Q: The target is a putative U6 snRNA-associated Sm-like protein from Hamiltosporidium: MYPLTLIRISKGKNIEVELKNNDIYEGQLIECDLLMNMHLSTVVVKSLSKDPYFLEDCFLKGSVIKFVKLKENAMNKQEILEKRSQKNKVK

The starting antibody Fv is: VH: EVKLVESGGGLVKPGGSLKLSCAASGFTLSDYSMSWVRQTADKRLEWVASIFINGATKYSGSVKGRFTISRDIARNILYLQMSSLRSEDTAMYYCARGDKYTKALEYWGQGTLVTVSA VL: DVVVTQTPLSLPVSLGDQASISCRSSQSLLLGFGVIRLEWYLQKPGQSPKLLIYKASDRASGVPDRFSGSGSGTDFTLKISRVEAEDLGVYYCFQTYQTPYTFGGGTKLEIK

Here is the predicted structure of the unmutated complex.
């Protein structure tokens, strides 16, 4: 299972983060720690209650995140295969 | 190799217009934030405008409403459309590429000179 | 607007001297997760500006280790441990904490 690992290898890529309040943050992942706290840059915030707006940087605590949407072609498939191979060796 | 080459500078009268170009090579323009920075004769630097990877733009207060930053992704060219030019817009104009993570201006062109004079 | 103020405006040195340049911000440049949006640039005569330091203290690629940046919140310092002839020029601090992004007024490093 790779949910946090898949997110962390998406650094530099555009991702979509839905918060528990249903707002959607779409932007470039700059950093993600082990608690899923995130630094996003170049962010468009989409909300049902107001017009979309731009943030240069935003910092999200993992506790407010509902889920993260990653696109398959935004990930390096070679890095995913290497992570699986390393796990098999450790066992 | 990353390379930025500005062009389109020249002499223009107050109230006039000029369009600067920055030809980019060695990278895809839309993958990075891009900026225009100008330098006046007294060597002071001023950030002019930036365009982010998603196309959003920001301007300094001194140029907002008069200048437009844009890009042609197919040709890999950054632009600065300048209108209502004033004598204080006289400067060397640089384009610069921001780093993906830090936004620091890692690569600069050699600049193009704009002179606004009657 | 965030204002950054450099001192001194001119810094005469002898080759081999230690040099120190100050940059003070009108407000903290610290973002979340310890990210500091302060950079240092050098412009040598006849050249474009060149990045030296980002995040207040991290050297850019190819920058010699005689250059060091330090600082917290509002007060930042660039030090050159042993000045060489190729270090002469004008040094600028630059904040990207919030738009409008702003440069310091510059510090000219020159021979006594």
């Amino acid at each position: 299972m790779y949910p946090l690992t898949l997110i962390r290898i998406s650094k530099g890529k555009n991702i979509e983060v839905e918060l528990k309040n249903n707002d959607i943050y779409e932007g470039q992942l700059i950093e993600c720690d082990l608690l899923m706290n995130m630094h996003l840059s170049t962010v468009v915030v989409k909300s049902l209650s107001k017009d979309p707006y731009f943030l240069e940087d935003c910092f999200l605590k993992g506790s407010v995140i509902k889920f993260v949407k990653l696109k398959e072609n935004a990930m390096n498939k070679q890095e995913i295969l290497e992570k699986r191979s390393q796990k098999n060796k450790v066992k | 190799e990353v390379k930025l080459v500005e062009s389109g500078g020249g002499l223009v009268k107050p109230g006039g217009s000029l369009k600067l170009s920055c030809a980019a090579s060695g990278f895809t323009l839309s993958d990075y934030s891009m900026s225009w920075v100008r330098q006046t004769a007294d060597k002071r630097l001023e950030w002019v405008a930036s365009i982010f990877i998603n196309g959003a733009t920001k301007y300094s207060g001194s140029v907002k409403g008069r200048f437009t930053i844009s890009r042609d992704i197919a040709r890999n060219i950054l632009y600065l459309q300048m209108s209502s030019l004033r004598s204080e817009d006289t400067a060397m104009y640089y384009c610069a590429r921001g780093d993906k993570y830090t936004k620091a201006l890692e690569y600069w062109g050699q600049g193009t000179l704009v002179t606004v004079s009657a | 607007d965030v204002v950054v103020t450099q001192t001194p405006l001119s810094l005469p040195v002898s080759l081999g001297d230690q040099a120190s340049i100050s940059c003070r911000s009108s407000q903290s440049l610290l973002l979340g997760f310890g990210v500091i949006r302060l950079e240092w640039y050098l412009q040598k005569p006849g050249q474009s500006p060149k990045l030296l330091i980002y995040k207040a203290s991290d050297r850019a690629s190819g920058v010699p280790d005689r250059f060091s940046g330090s600082g917290s919140g509002t007060d930042f310092t660039l030090k050159i441990s042993r000045v060489e002839a190729e270090d002469l020029g004008v040094y600028y601090c630059f904040q990207t904490y919030q738009t409008p992004y702003t440069f310091g007024g510059g510090t000219k490093l020159e021979i006594k």

A: All structures and outcomes here are computed predictions, with no measurement behind them.

Q: Numbering sequentially along each chain, what do heavy Phe52→Thr and Tyr101→Ile do in the first trial?

A: Computed binding goes down sharply. Originally, heavy Phe52 rests against target Phe54 and Glu56, and heavy Tyr101 against target Lys11, Gly12 and Ile30. The variant cannot be placed reliably. Losing ring surface may hurt, but neither substitution can be singled out.

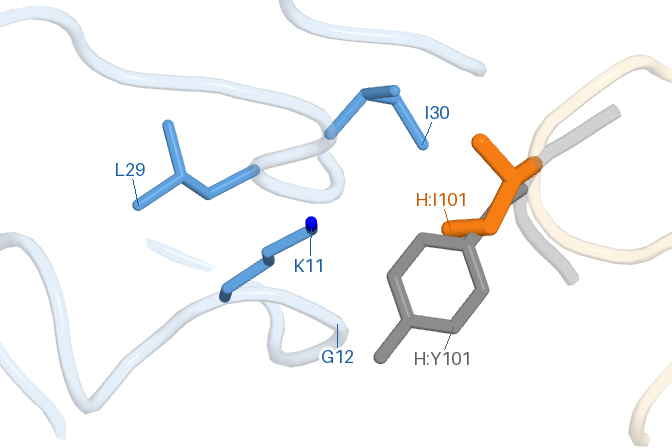
Heavy Tyr101→Ile beside target Lys11, Gly12 and Ile30, with the old side chain gray, the new one orange and target residues blue. Here and below, any dashes link polar atoms that lie close in one sampled model; the description keeps to bonds found in a majority of the models.

Q: What about heavy Tyr101→Trp?

A: It scores about level with the starting design, which remains the current lead. Tryptophan covers the same target Lys11, Gly12 and Ile30, so a larger ring seems to fit without adding anything.

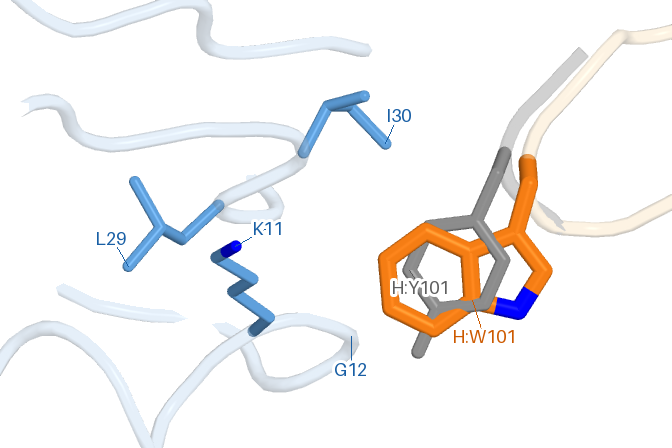
Heavy Tyr101→Trp beside target Lys11, Gly12 and Ile30.

Q: And heavy Lys103→Gly with light Tyr101→Trp?

A: The pair underperforms in silico. Heavy Lys103, in CDR-H3, forms a salt bridge with target Asp57 and a hydrogen bond to the target Glu56 backbone. Light Tyr101, in CDR-L3, also hydrogen-bonds to that glutamate. The new pose is uncertain, but this acidic loop plausibly needs its polar partners.

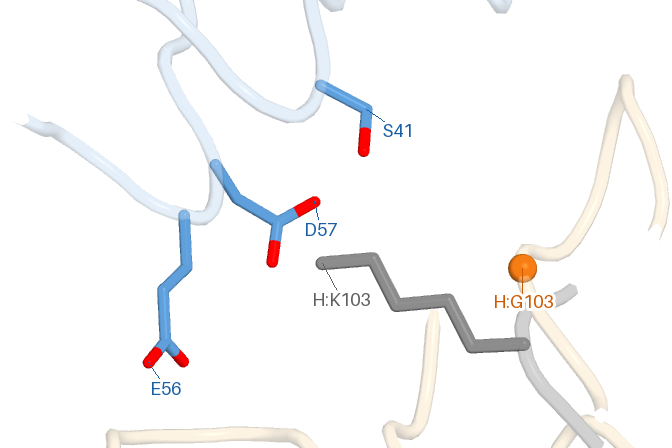
Heavy Lys103→Gly near target Ser41, Glu56 and Asp57.

Q: How do heavy Lys58→Tyr and light Gly32→Val fare?

A: The modelled interaction gets much weaker. Heavy Lys58 lies against target Phe54, while light Gly32 just grazes target Phe59. Both replacements add bulk, though without a dependable pose, crowding is only a guess.

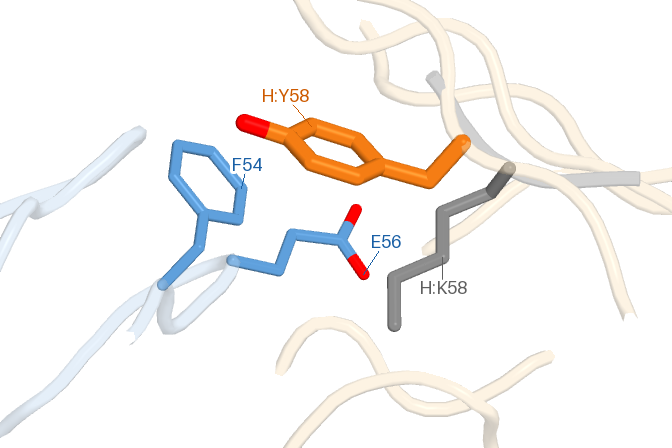
Heavy Lys58→Tyr near target Phe54 and Glu56.

Q: What happens with heavy Lys103→Arg?

A: Computed binding goes up, making this the current lead. Arginine keeps the links to target Asp57 and the Glu56 backbone and adds a hydrogen bond to target Ser41. Its broad guanidinium group probably reaches more partners while preserving the charge. The heavy Lys100 backbone also gains a hydrogen bond to target Gln28.

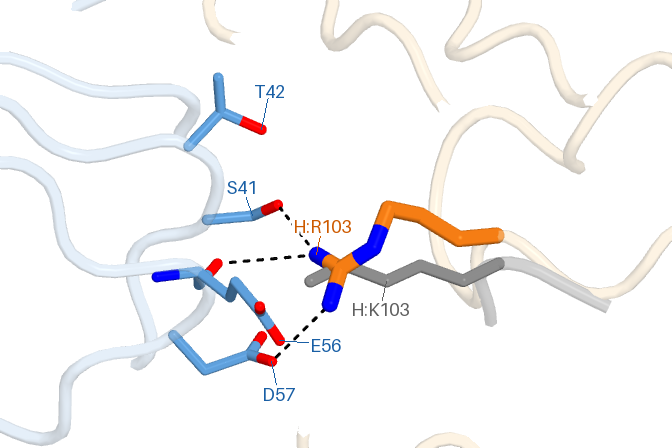
Heavy Lys103→Arg among target Ser41, Glu56 and Asp57.

Q: From there, what about heavy Lys100→Gln, heavy Arg103→Phe and light Leu31→Asn?

A: This trial scores below the current lead, and the pose shifts. Heavy Gln100 retains the backbone bond to target Gln28. Heavy Phe103 trades arginine's polar bonds for packing against target Gln28, Ile30, Ser41 and Thr42. Light residue 31 leaves target Phe59 to hydrogen-bond with Asp57. The new contacts apparently fail to repay the losses.

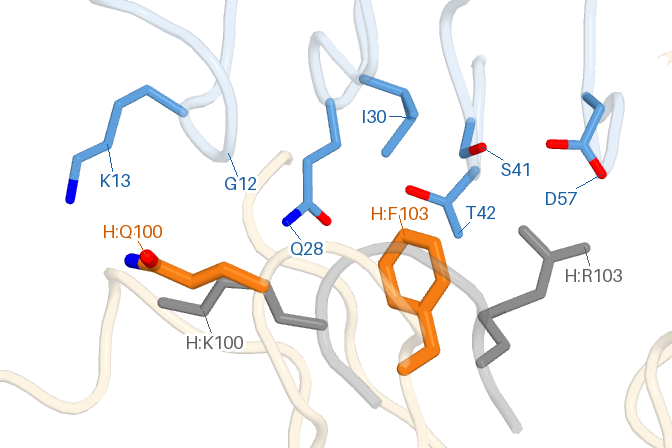
Heavy Arg103→Phe and Lys100→Gln with target Gln28, Ile30, Ser41 and Asp57.

Q: And heavy Tyr101→Leu with light Val35→Ile and Arg37→Trp?

A: The combination is computed to be highly unfavorable, and no trustworthy pose emerges. In the current lead, heavy Tyr101 touches target Gly12, light Val35 brushes target His39, and light Arg37 pairs with target Asp57. Removing that salt bridge is one possible cause.

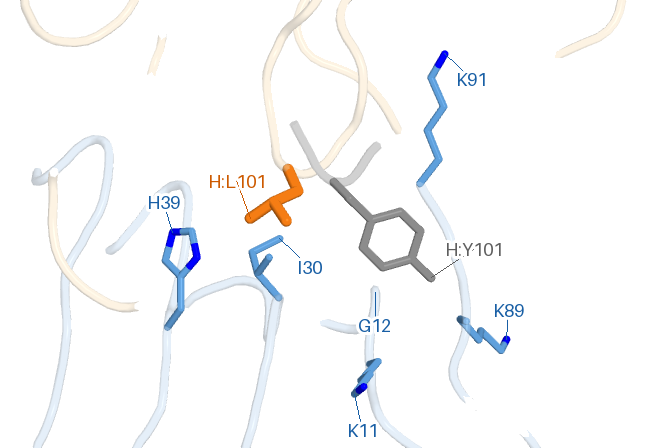
Heavy Tyr101→Leu, overlaid on the earlier pose, near target Lys11, Gly12 and Ile30.

Q: What comes of heavy Tyr101→Pro, Arg103→Val and Glu106→Pro?

A: They underperform badly in silico. In a shifted pose, heavy residue 101 moves from target Gly12 to Ile30. Heavy Val103 and Pro106 make no lasting target contact, giving up arginine's network and glutamate's salt bridge to target Lys91. The prolines may also distort CDR-H3.

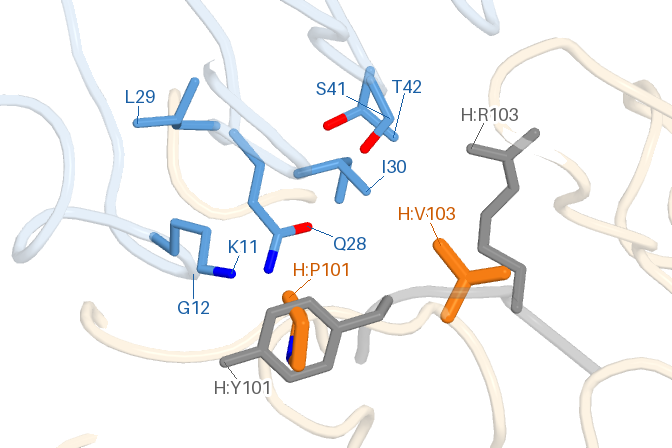
Heavy Tyr101→Pro and Arg103→Val with target Gly12, Ile30 and Ser41.

Q: Suppose heavy Arg103→Phe and light Leu31→Asn come as a pair?

A: Computed binding drops steeply, leaving the pose unresolved. Phenylalanine cannot form arginine's salt bridge to target Asp57, and asparagine offers target Phe59 less nonpolar surface than leucine. The loss is smaller when heavy Lys100→Gln accompanies them, which the contacts do not clearly explain.

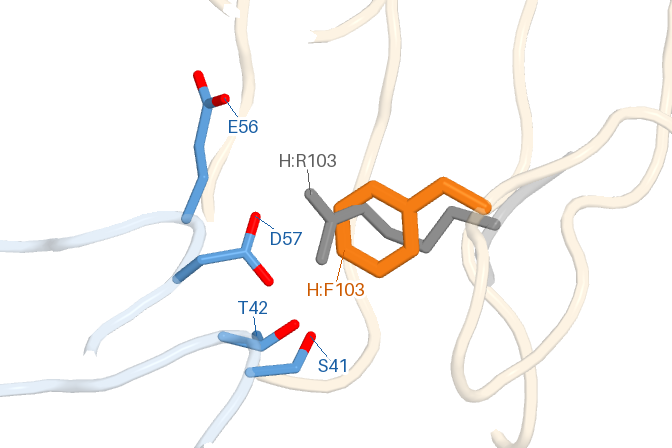
Heavy Arg103→Phe, overlaid on the earlier pose, near target Ser41, Glu56 and Asp57.

Q: How about heavy Asp99→Leu, heavy Tyr101→Ile and light Leu31→Met?

A: They score far below the current lead, and the binder shifts. Heavy residue 99 loses target Lys91, and heavy residue 101 leaves target Gly12, only skimming Gln28 and Ile30. Light Met31 keeps leucine's contact with target Phe59, so suspicion leans toward the CDR-H3 substitutions.

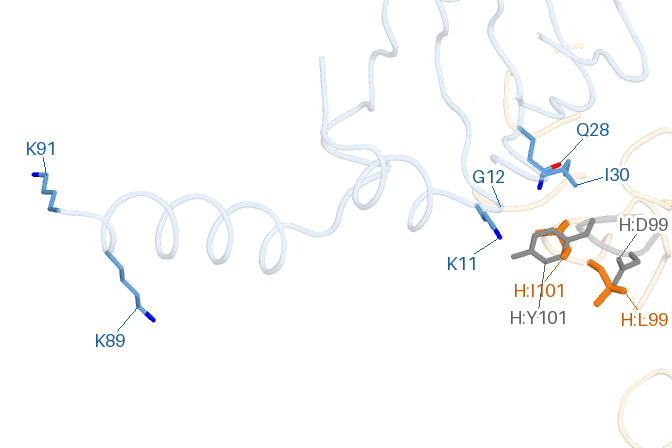
Heavy Tyr101→Ile and Asp99→Leu with target Gly12, Gln28, Ile30 and Lys91.

Q: And heavy Phe52→Leu with Arg103→Thr?

A: The modelled interaction becomes far weaker, with no reliable placement. The ring that meets target Phe54 and Glu56 is gone, and short, neutral threonine cannot replace the salt bridge to target Asp57. Either could contribute.

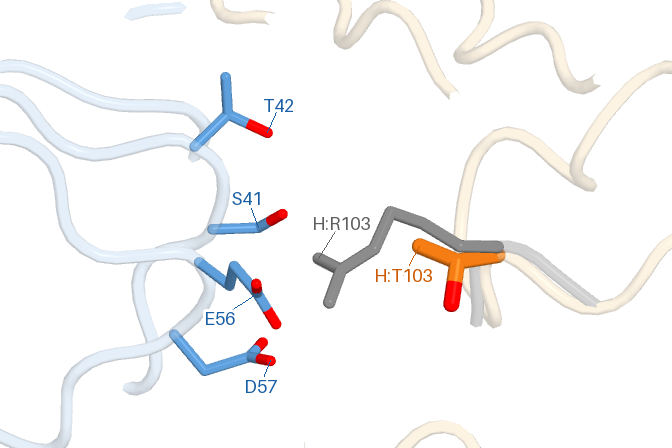
Heavy Arg103→Thr, overlaid on the earlier pose, near target Ser41, Glu56 and Asp57.

Q: What do heavy Ile53→Leu and light Gly32→Pro do?

A: The pair outperforms the current lead in silico, and both carry forward. As the pose shifts, heavy residue 53 exchanges target Thr42 for Lys13, Asn14 and Gln28. Light Pro32 presses against target Phe59, which glycine hardly reaches, and heavy Asn54 gains hydrogen bonds to the target backbone at Glu26 and Thr42. Leucine's different branching may reseat CDR-H2, while proline may stiffen CDR-L1, but their effects cannot be separated.

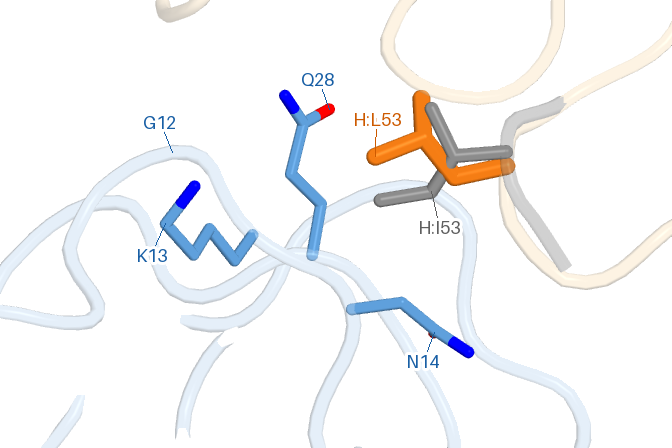
Heavy Ile53→Leu, with the old binder overlaid on the new pose, near target Lys13, Asn14 and Gln28.

Q: What about light Phe33→Glu?

A: It is computed to be strongly unfavorable. Light Phe33 sits against target Phe59, and the variant has no convincing pose. A carboxylate is costly to strip of water, so it probably suits this aromatic surface poorly.

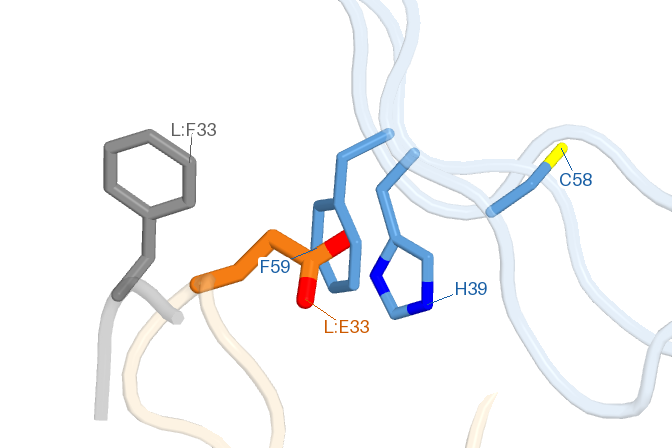
Light Phe33→Glu, overlaid on the earlier pose, near target His39 and Phe59.

Q: And heavy Asn54→Gly?

A: Computed binding goes down a long way. The hydrogen bonds to the target backbone at Glu26 and Thr42 disappear, leaving only a faint touch on target Asn14. Heavy Ala56 also loses target Phe54, suggesting that the amide anchors the surrounding loop.

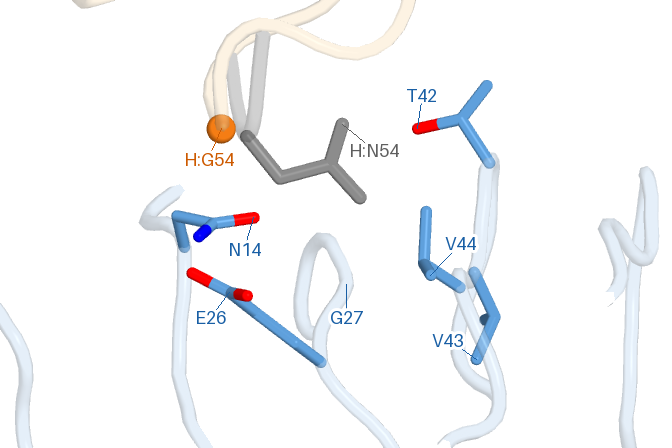
Heavy Asn54→Gly beside target Asn14, Glu26 and Thr42.

Q: How do heavy Lys58→Arg, Gly98→Ala and Lys100→Tyr fare?

A: The modelled interaction gets stronger, and all three join the current lead. Heavy Arg58 still meets target Phe54, and heavy Ala98, like glycine, has no stable target contact. Heavy Tyr100 gives up the backbone bond to target Gln28 but spreads from Gly12 onto Lys11 and Ile30. Heavy Tyr101 moves off target Lys11 and Gly12 onto Ile30. The added ring may cover this patch better, though no trial isolates it.

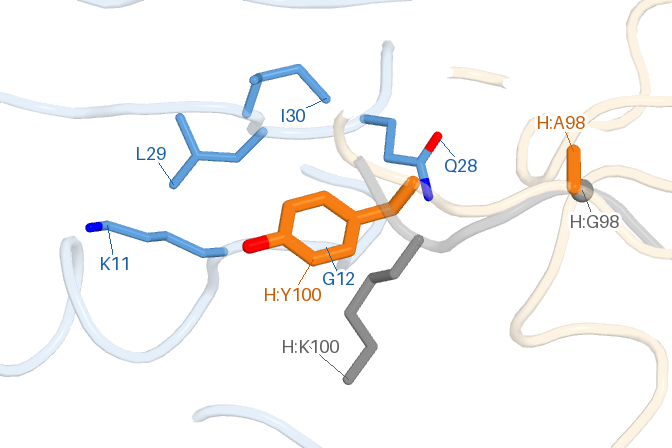
Heavy Lys100→Tyr and Gly98→Ala with target Lys11, Gly12 and Ile30.

Q: What happens with heavy Arg103→Tyr plus light Arg37→Tyr?

A: This variant scores far below the current lead, and its position is uncertain. Both arginines form salt bridges with target Asp57, which neutral tyrosines cannot reproduce.

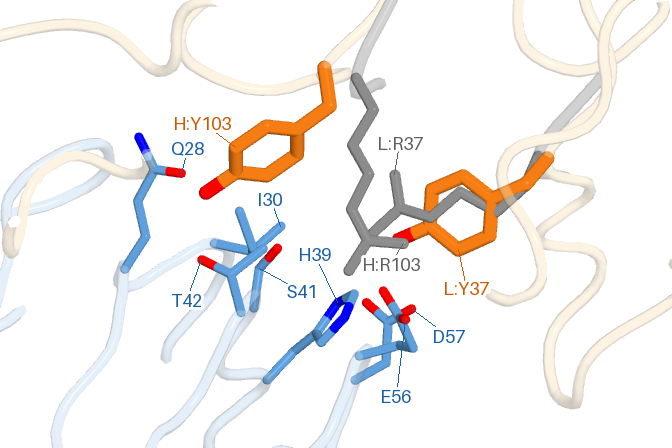
Heavy Arg103→Tyr and light Arg37→Tyr, overlaid on the earlier pose, near target Ser41, Glu56 and Asp57.

Q: And heavy Arg103→Tyr alone?

A: It also underperforms severely in silico. Tyrosine still hydrogen-bonds to target Ser41 and leans on Ser41 and Thr42, but loses target Glu56 and Asp57. The serine bond therefore seems insufficient without a positive charge holding the acidic loop.

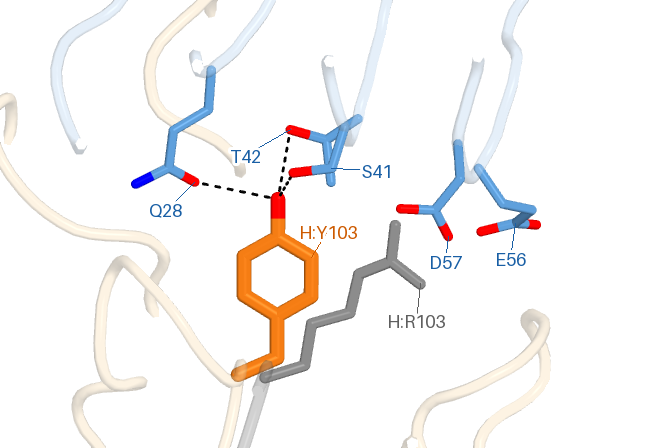
Heavy Arg103→Tyr among target Ser41, Thr42, Glu56 and Asp57.

Q: What about heavy Phe52→Leu, heavy Arg58→Asn and light Arg37→His?

A: Computed binding falls greatly, with no credible pose. Heavy Phe52 and Arg58 both contact target Phe54, and light Arg37 pairs with target Asp57. Smaller side chains may leave that ring exposed, and mostly neutral histidine is unlikely to sustain the salt bridge.

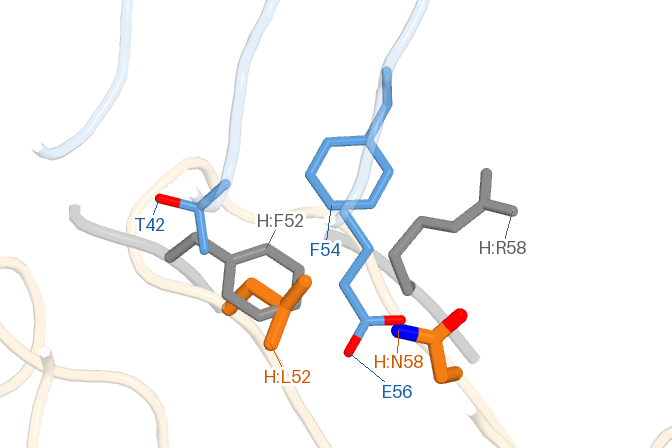
Heavy Phe52→Leu and Arg58→Asn with target Thr42, Phe54 and Glu56.

Q: Which design is best overall?

A: It carries heavy Ile53→Leu, Lys58→Arg, Gly98→Ala, Lys100→Tyr and Lys103→Arg, plus light Gly32→Pro. It scores far above the start, with a confidently predicted interface: VH: EVKLVESGGGLVKPGGSLKLSCAASGFTLSDYSMSWVRQTADKRLEWVASIFLNGATRYSGSVKGRFTISRDIARNILYLQMSSLRSEDTAMYYCARADYYTRALEYWGQGTLVTVSA VL: DVVVTQTPLSLPVSLGDQASISCRSSQSLLLPFGVIRLEWYLQKPGQSPKLLIYKASDRASGVPDRFSGSGSGTDFTLKISRVEAEDLGVYYCFQTYQTPYTFGGGTKLEIK

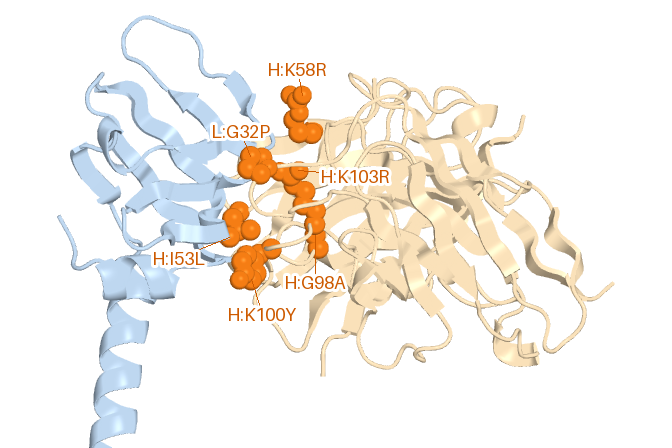
The final complex, with the target pale blue, the binder pale orange and side chains that differ from the start as orange spheres.

Q: What does this target want from a binder?

A: The predictions favor positive charge at target Asp57, from arginine at heavy 103 and probably light 37, with light Thr99 and Tyr101 hydrogen-bonding to target Glu56. They favor heavy Asn54's amide against the target backbone, and nonpolar cover for target Phe59, most clearly from light Phe33, alongside Leu31 and Pro32.

Combined substitutions give more tentative support to heavy Phe52 and Arg58 against target Phe54, heavy Leu53 near target Asn14, and aromatic rings at heavy 100 and 101 over target Lys11, Gly12 and Ile30. The predictions argue against neutral side chains at heavy 103, glycine at heavy 54, an acid at light 33 and, less certainly, removing the rings at heavy 52 and 101.